The target is CorC, a magnesium and cobalt efflux protein from Pasteurella multocida: MANEEQSNTYSTESHQKKSFFQSLFGRFFQGELKNREELVEVIRDSEQNELIDQNTREMIEGVMEIAELRVRDIMIPRSQIVFIHTDQNLDSCLDTIIVSAHSRFPVITDERDNIAGILHAKDLLRFLRSNAEEFDLMPLLRPAVIVPESKRVDRMLKDFRSERFHMAIVVDEFGAVSGLVTIEDILEQIVGDIEDEFDEEEIVNIRQLSRHTYAVRALTDIEDFNQQFNTHFADEEVDTIGGVVMQAFGYLPKRGEEITIENIGFKVTSADSRRLIQLRITVTDEQLAEIEKAEELKED

The starting design is an 83-residue minibinder: SRRRRRLRRLKRAVRRLLYLWLNPPPGMSDAEVREELDRLIEEYAAEGGDDDDDDVDVPLFRLILPLAEYLIDDDDGSDRRRR

Computed backbone of the complex, before any changes:
């Protein structure tokens, strides 16, 4: 008689999930899964039996889809590519880089897709010195990697890794540029809703500056702010602390303006023409004691 | 929001792992890359809690890199045409 006939609903569910992953690892590492179709079947069976959730299945499927996709399926289409032209001067190149915030740019000689190479934005840094060298774009360019639209994404991954490049220019059957693919594009296919390269801003919504002061991004959710500072701001009409502050002012305040709400001092440290961006808050000794008490409970 | 933070943590960890695998620092040997990849996996696992969701996330995280490596294996090129 098999030991698995015993029923223990709560413990059984947790063990089934762990057993699934252990079995998958064992079969995969021992070479028992010899092709993609076997792996896909196991993953689909596991979701149908509720052994894995939807987010987990989607990430695993993202990895699996790499073998079915072509670079044309994930590329940035030509119409969205930010080019640098060989006739641009330093200031124009810098403007393009600043506006787009990309690290690498395809460089063309004209609008007819004559790729001259790839410019890495960091290679312009030496021209920002007061002793600036005479600017010449062409010697800065690195060789472009060219791939056809039909190239498989799994092969593109292998090439990125083995040849240590970050970007490939995609061309159609006629040799015309049709798109651009990067390591980040492939990673986004795997992870889905992926954070941008500036994740540090999202990570640090609330940063302590001193014992009584914090830097707080205006886009911080009211729920997160309330939890951090033991406040009770309502989130029925607005979603962010910046919205609460703007509502209290009754207009869009400028940098340097201050207001006190529920005994918390708010100072606008950054705003643009439409919204608040960053705030500095000042808390009382009483609020600090409550914040410190709440932090201790979380760590316990 | 707790589930959202966990998913975001998992996605960041997977991206960091795969980026290192795809684009290791210049001069790092294959053995050094493998050691660093293993360190990232151990770091992620050590930060996990006792929650059942964390139990699922850690095994998933350990699976992602071997799956990606399996998919780009040179010996599998011909088999992929059948899909």
């Amino acid at each position: 008689m098999a030991n698995e006939e015993q029923s223990n609903t709560y413990s059984t569910e947790s063990h089934q999930k762990k057993s699934f992953f252990q079995s998958l690892f064992g079969r995969f590492f021992q070479g028992e899964l010899k092709n993609r179709e076997e792996l896909v079947e196991v993953i689909r069976d596991s979701e149908q039996n509720e052994l894995i959730d939807q987010n987990t299945r989607e990430m695993i499927e993202g990895v699996m889809e790499i073998a079915e996709l072509r670079v044309r399926d994930i590329m940035i289409p030509r119409s969205q590519i930010v080019f640098i032209h060989t006739d641009q001067n330093l200031d124009s190149c810098l403007d393009t880089i600043i506006v787009s915030a990309h690290s690498r740019f395809p460089v063309i000689t004209d609008e007819r897709d004559n790729i001259a190479g790839i410019l890495h934005a960091k290679d312009l840094l030496r021209f920002l010195r007061s002793n600036a060298e005479e600017f010449d774009l062409m010697p800065l360019l690195r060789p472009a990697v060219i791939v056809p639209e039909s190239k498989r994404v799994d092969r593109m991954l292998k090439d990125f890794r083995s040849e240590r490049f970050h970007m490939a220019i995609v061309v159609d059957e006629f040799g015309a540029v049709s798109g651009l693919v990067t390591i980040e594009d492939i990673l986004e296919q795997i992870v889905g809703d992926i954070e941008d390269e500036f994740d540090e801003e999202e990570i640090v919504n609330i940063r302590q500056l001193s014992r009584h002061t914090y830097a707080v991004r205006a886009l911080t959710d009211i729920e997160d702010f309330n939890q951090q500072f033991n406040t009770h701001f309502a989130d029925e009409e607005v979603d962010t602390i910046g919205g609460v502050v703007m509502q209290a002012f009754g207009y869009l305040p400028k940098r340097g303006e201050e207001i006190t709400i529920e005994n918390i001092g708010f100072k606008v440290t950054s705003a643009d023409s439409r919204r608040l961006i960053q705030l500095r808050i000042t808390v009382t000794d009483e609020q600090l004691a409550e914040i410190e008490k709440a932090e201790e409970l979380k760590e316990d | 929001s707790r589930r959202r933070r966990r998913l975001r943590r998992l996605k960041r960890a997977v991206r960091r792992l795969l980026y290192l695998w795809l684009n290791p620092p210049p001069g790092m040997s294959d053995a050094e890359v493998r050691e660093e990849l293993d360190r990232l996996i151990e770091e992620y696992a050590a930060e996990g809690g006792d929650d059942d969701d964390d139990d699922v996330d850690v095994p998933l995280f350990r699976l992602i890199l071997p799956l990606a490596e399996y998919l780009i294996d040179d010996d599998d090129g011909s088999d992929r045409r059948r899909r």

The site is mostly helical. The binder's first helix lies against target Met59, Leu187 and Val191, its third helix meets target Phe21, Phe25, Phe28 and Val63, and a binder loop passes target Arg164. All structures and outcomes here come from computation, with nothing measured in a laboratory. Each trial is compared with the reference, the best design so far.

Q: What happens on changing binder leucine 18 to proline and proline 25 to isoleucine?

A: The pair is predicted to bind far worse, and no reliable pose emerges. Binder Leu18 packs against target Leu187 and Ile190 in the reference, while loop residue Pro25 only grazes target Arg164. Proline probably disrupts the first helix, though the two edits cannot be separated.

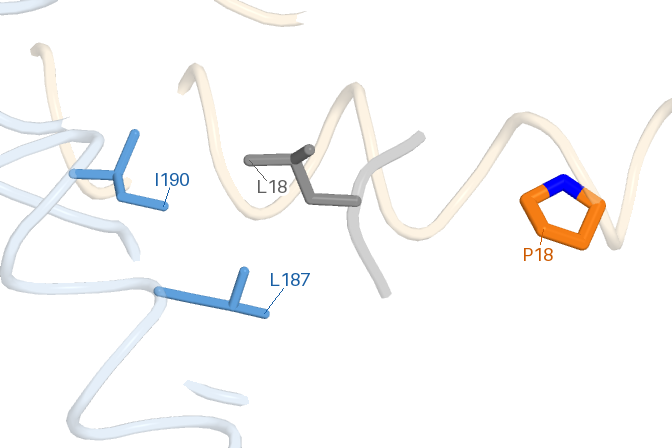
Leucine 18 to proline, laid onto the reference pose near target Leu187 and Ile190, with the old side chain gray, the new one orange and target residues blue. Only one of the repeated predictions is pictured each time, with dashes for its possible hydrogen bonds; a bond that most other predictions lack is treated as absent in the text.

Q: What about aspartate 55 to glutamate, in the third helix?

A: Computed binding is essentially unchanged, so the reference stays. Binder Asp55 rests against target Lys18; the longer glutamate hardly reaches it but keeps the negative charge.

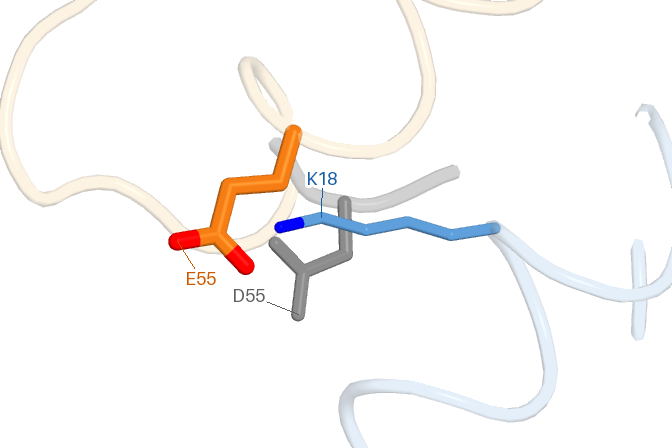
Aspartate 55 to glutamate, beside target Lys18.

Q: How do aspartate 52 to glutamate and leucine 60 to phenylalanine fare together?

A: They are predicted to bind better, and both enter the reference. Binder position 52 trades a faint contact with target Ser14 for packing against Tyr10. Binder Phe60 keeps leucine's contacts with target Phe21, Thr56 and Ile60 and adds Met59. Either edit could be responsible.

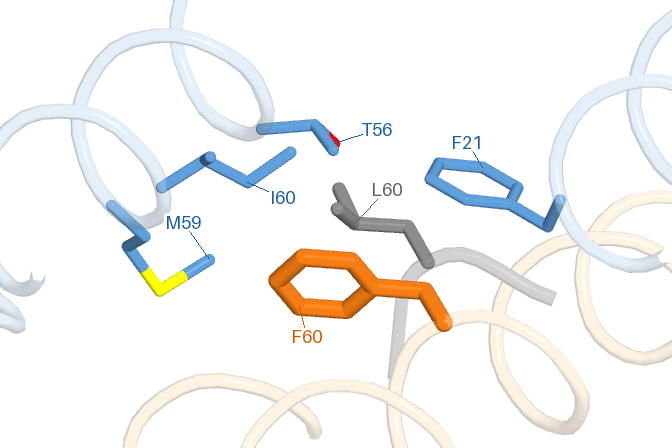
Leucine 60 to phenylalanine, among target Phe21, Thr56, Met59 and Ile60.

Q: What does proline 59 to alanine do?

A: It is predicted to stabilize the complex and is kept. Both residues pack against target Lys18 and Phe21, so the benefit may lie in the backbone: alanine supplies the helical hydrogen bond that proline cannot. Elsewhere, contacts shift, including a new salt bridge from binder Asp30 to target Arg161.

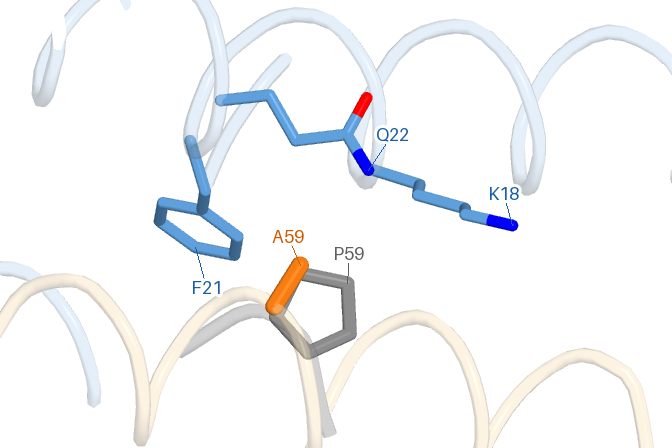
Proline 59 to alanine, near target Lys18, Phe21 and Gln22.

Q: And proline 26 to leucine, in the loop?

A: The predicted effect is neutral, and the edit is left out. Either side chain merely brushes target Arg164, so leucine's greasy surface finds little to cover.

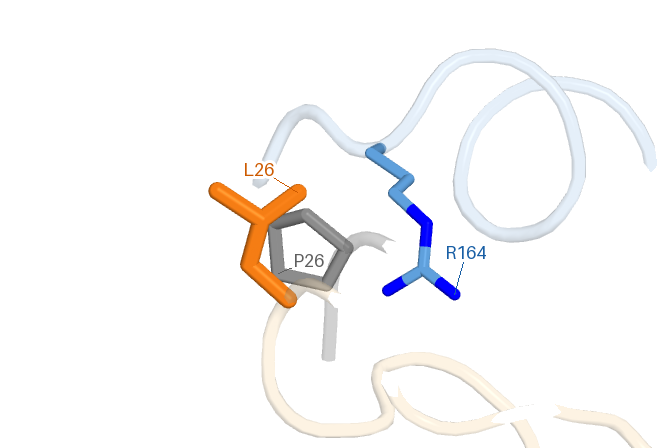
Proline 26 to leucine, near target Arg164.

Q: What follows from arginine 4 to phenylalanine with valine 14 to alanine?

A: Computed binding goes down, so neither is kept. Binder Arg4 only skims target Glu195, and Phe4 settles against Glu197, a poor partner for an oily ring. Binder Ala14 nearly loses valine's contacts with target Met59 and Val191. That gap is a plausible cause, although it is not tested alone.

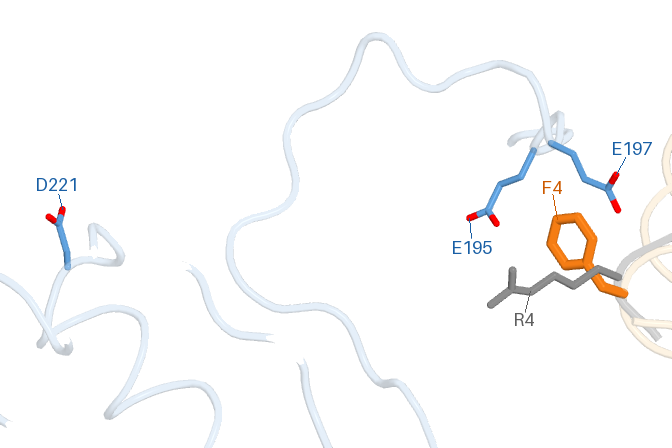
Arginine 4 to phenylalanine, near target Glu195, Glu197 and Asp221.

Q: How does phenylalanine 60 to methionine compare?

A: It is predicted to bind worse, and Phe60 stays. Methionine touches the same target residues, Phe21, Thr56, Met59 and Ile60, but binder Leu63 and Ile64 lose their packing on target Leu24 and Met59, respectively. A rigid ring may seat this helix better than a flexible chain does.

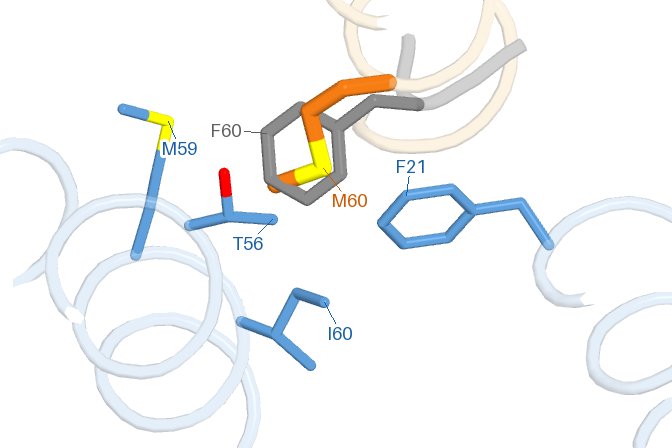
Phenylalanine 60 to methionine, among target Phe21, Thr56, Met59 and Ile60.

Q: What comes of arginine 15 to phenylalanine, in the first helix?

A: The predicted effect is positive, and this becomes the reference. Binder Arg15 lies against target Leu187 and Ile194, whereas the ring lies against Leu187 and Glu184. Despite the nearby acids, covering the hydrophobic leucine seems to matter more than carrying a positive charge.

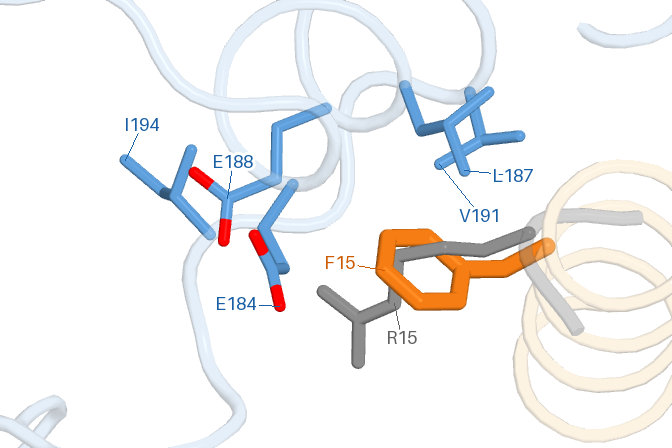
Arginine 15 to phenylalanine, near target Glu184, Leu187, Glu188, Val191 and Ile194.

Q: What about tyrosine 19 to arginine with aspartate 73 to glutamate?

A: Together they are predicted to destabilize the complex, and both are dropped. Binder Arg19 gains a salt bridge to target Glu184 but gives up tyrosine's packing on Ile183. Binder position 73 pairs with target Arg161 either way, while binder Asp30 loses its bridge to that arginine. The new charge pair apparently fails to offset the losses, but neither edit can be singled out.

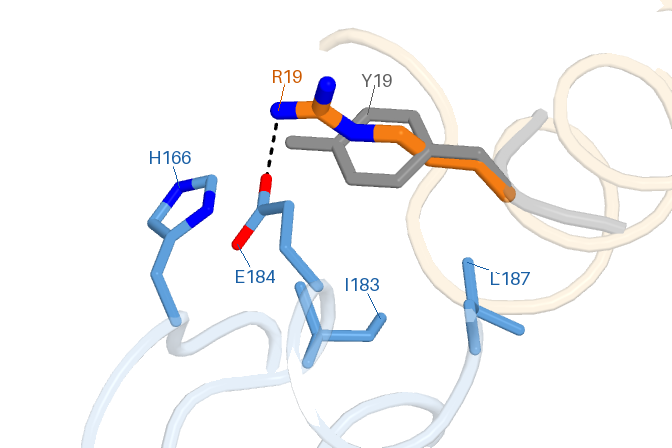
Tyrosine 19 to arginine, near target His166, Ile183, Glu184 and Leu187.

Q: What does aspartate 55 to glutamate do in the current reference?

A: Again computed binding holds level, and Asp55 remains. Both acids sit at the edge of target Lys18's reach. A hydrogen bond appears between binder Tyr19 and target Glu184, without evident benefit.

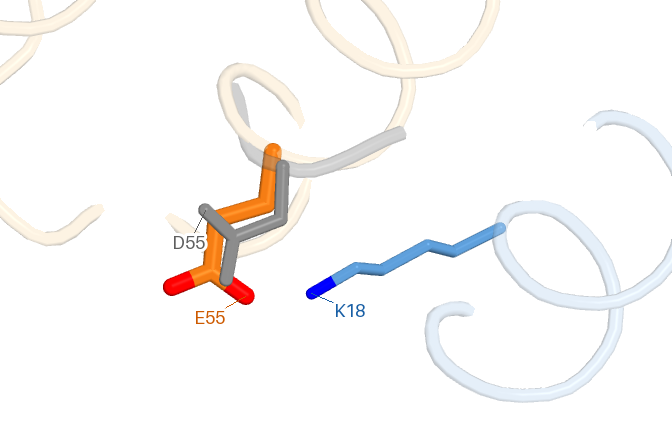
Aspartate 55 to glutamate, beside target Lys18.

Q: How does proline 24 to leucine turn out?

A: Computed binding falls sharply, and the edit is discarded. Binder Pro24 makes only light contact with target Arg164. With leucine, binder positions 24 and 25 form backbone hydrogen bonds to that arginine, yet binder Asp30, Ile64 and Leu67 each lose a contact. These shifts hardly explain so large a drop; proline may be holding the loop in shape.

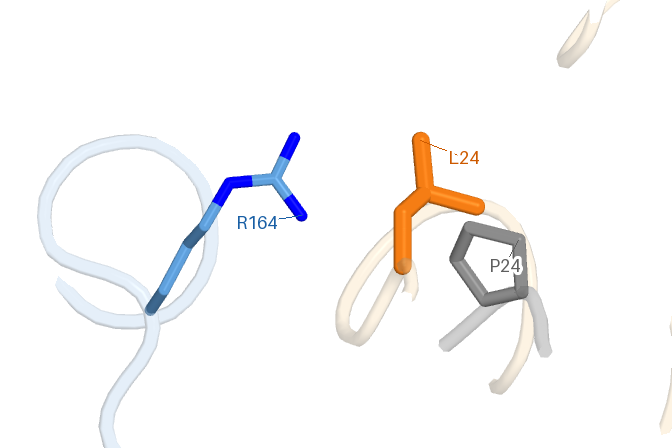
Proline 24 to leucine, beside target Arg164.

Q: What happens with lysine 11 to phenylalanine and aspartate 79 to valine?

A: The predicted effect is strongly negative, with no dependable pose, so the reference stands. Binder Lys11 lightly touches target Met59, Val191, Gly192 and Asp193, while binder Asp79 has no consistent partner. A bulky ring may not fit where flexible lysine does, but the cause remains uncertain.

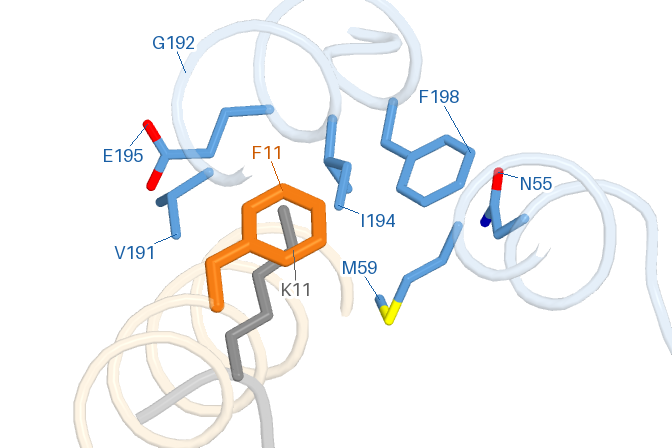
Lysine 11 to phenylalanine, near target Asn55, Met59, Val191, Gly192 and Ile194.

Q: And aspartate 55 to asparagine?

A: The variant is predicted to bind worse and is set aside. Contact with target Lys18 stays marginal, and binder Leu67 loses its packing on target Met64. Since glutamate is tolerated and neutral asparagine is not, the negative charge probably helps, perhaps by attracting the lysine from a distance.

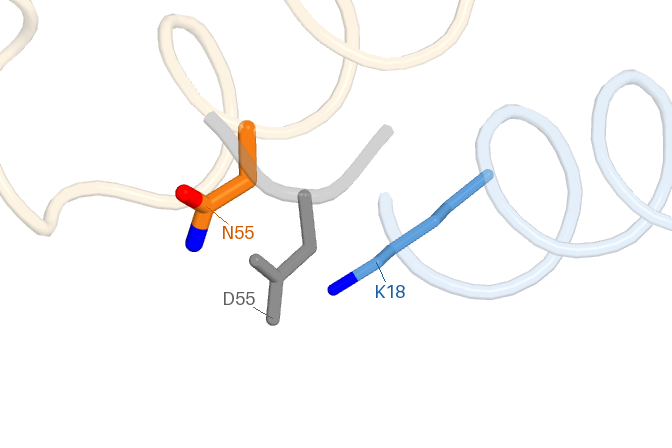
Aspartate 55 to asparagine, beside target Lys18.

Q: What does alanine 68 to phenylalanine do, in the third helix?

A: Computed binding goes up, and the edit is kept. Binder Ala68 scarcely reaches target Val63, whereas the ring packs against Val63, Ile66, Leu157, Leu187 and Ile190. It appears to fill a vacant hydrophobic pocket, outweighing the loss of the bridge from binder Asp30 to target Arg161.

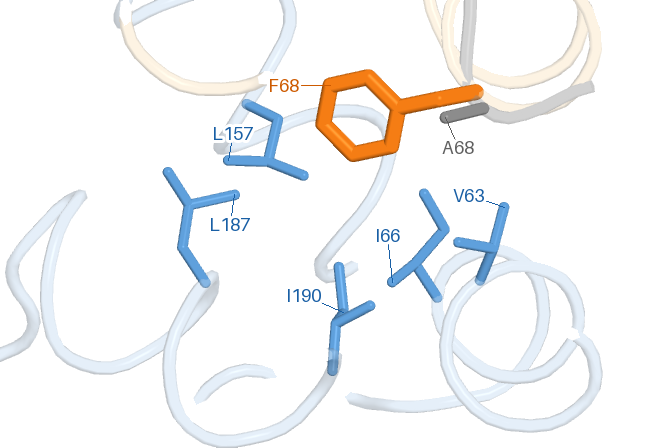
Alanine 68 to phenylalanine, among target Val63, Ile66, Leu157, Leu187 and Ile190.

The best design overall carries Phe15, Glu52, Ala59, Phe60 and Phe68, and it is predicted to bind far better than the start, with a confidently modelled interface: SRRRRRLRRLKRAVFRLLYLWLNPPPGMSDAEVREELDRLIEEYAAEGGDDEDDDVDVAFFRLILPLFEYLIDDDDGSDRRRR

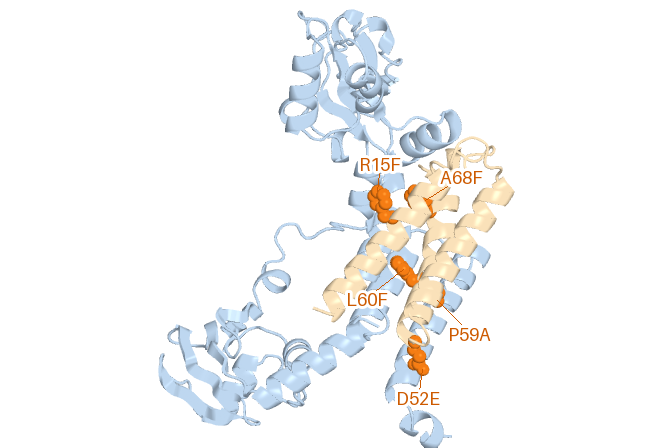
The final complex, with the target pale blue, the binder pale orange and the side chains that differ from the start as orange spheres.

For this target, the predictions favor broad hydrophobic packing from two helices. They favor phenylalanine at binder position 15 over target Leu187, at 60 beside target Phe21 and Met59, and at 68 in the pocket between target Val63 and Leu157. Binder Val14, Leu18, Tyr19, Leu63, Leu67 and Leu71 complete that surface. Around it, they favor alanine over proline at binder position 59, proline at loop position 24 and an acid at 55, while binder Asp73 and Asp75 pair with target Arg161 and Lys158.

The predictions argue against methionine at binder position 60, leucine at 24 and asparagine at 55. More tentatively, because these come from paired edits, they discourage proline at 18, shrinking Val14, a ring at 11, and exchanging Tyr19's packing for a salt bridge.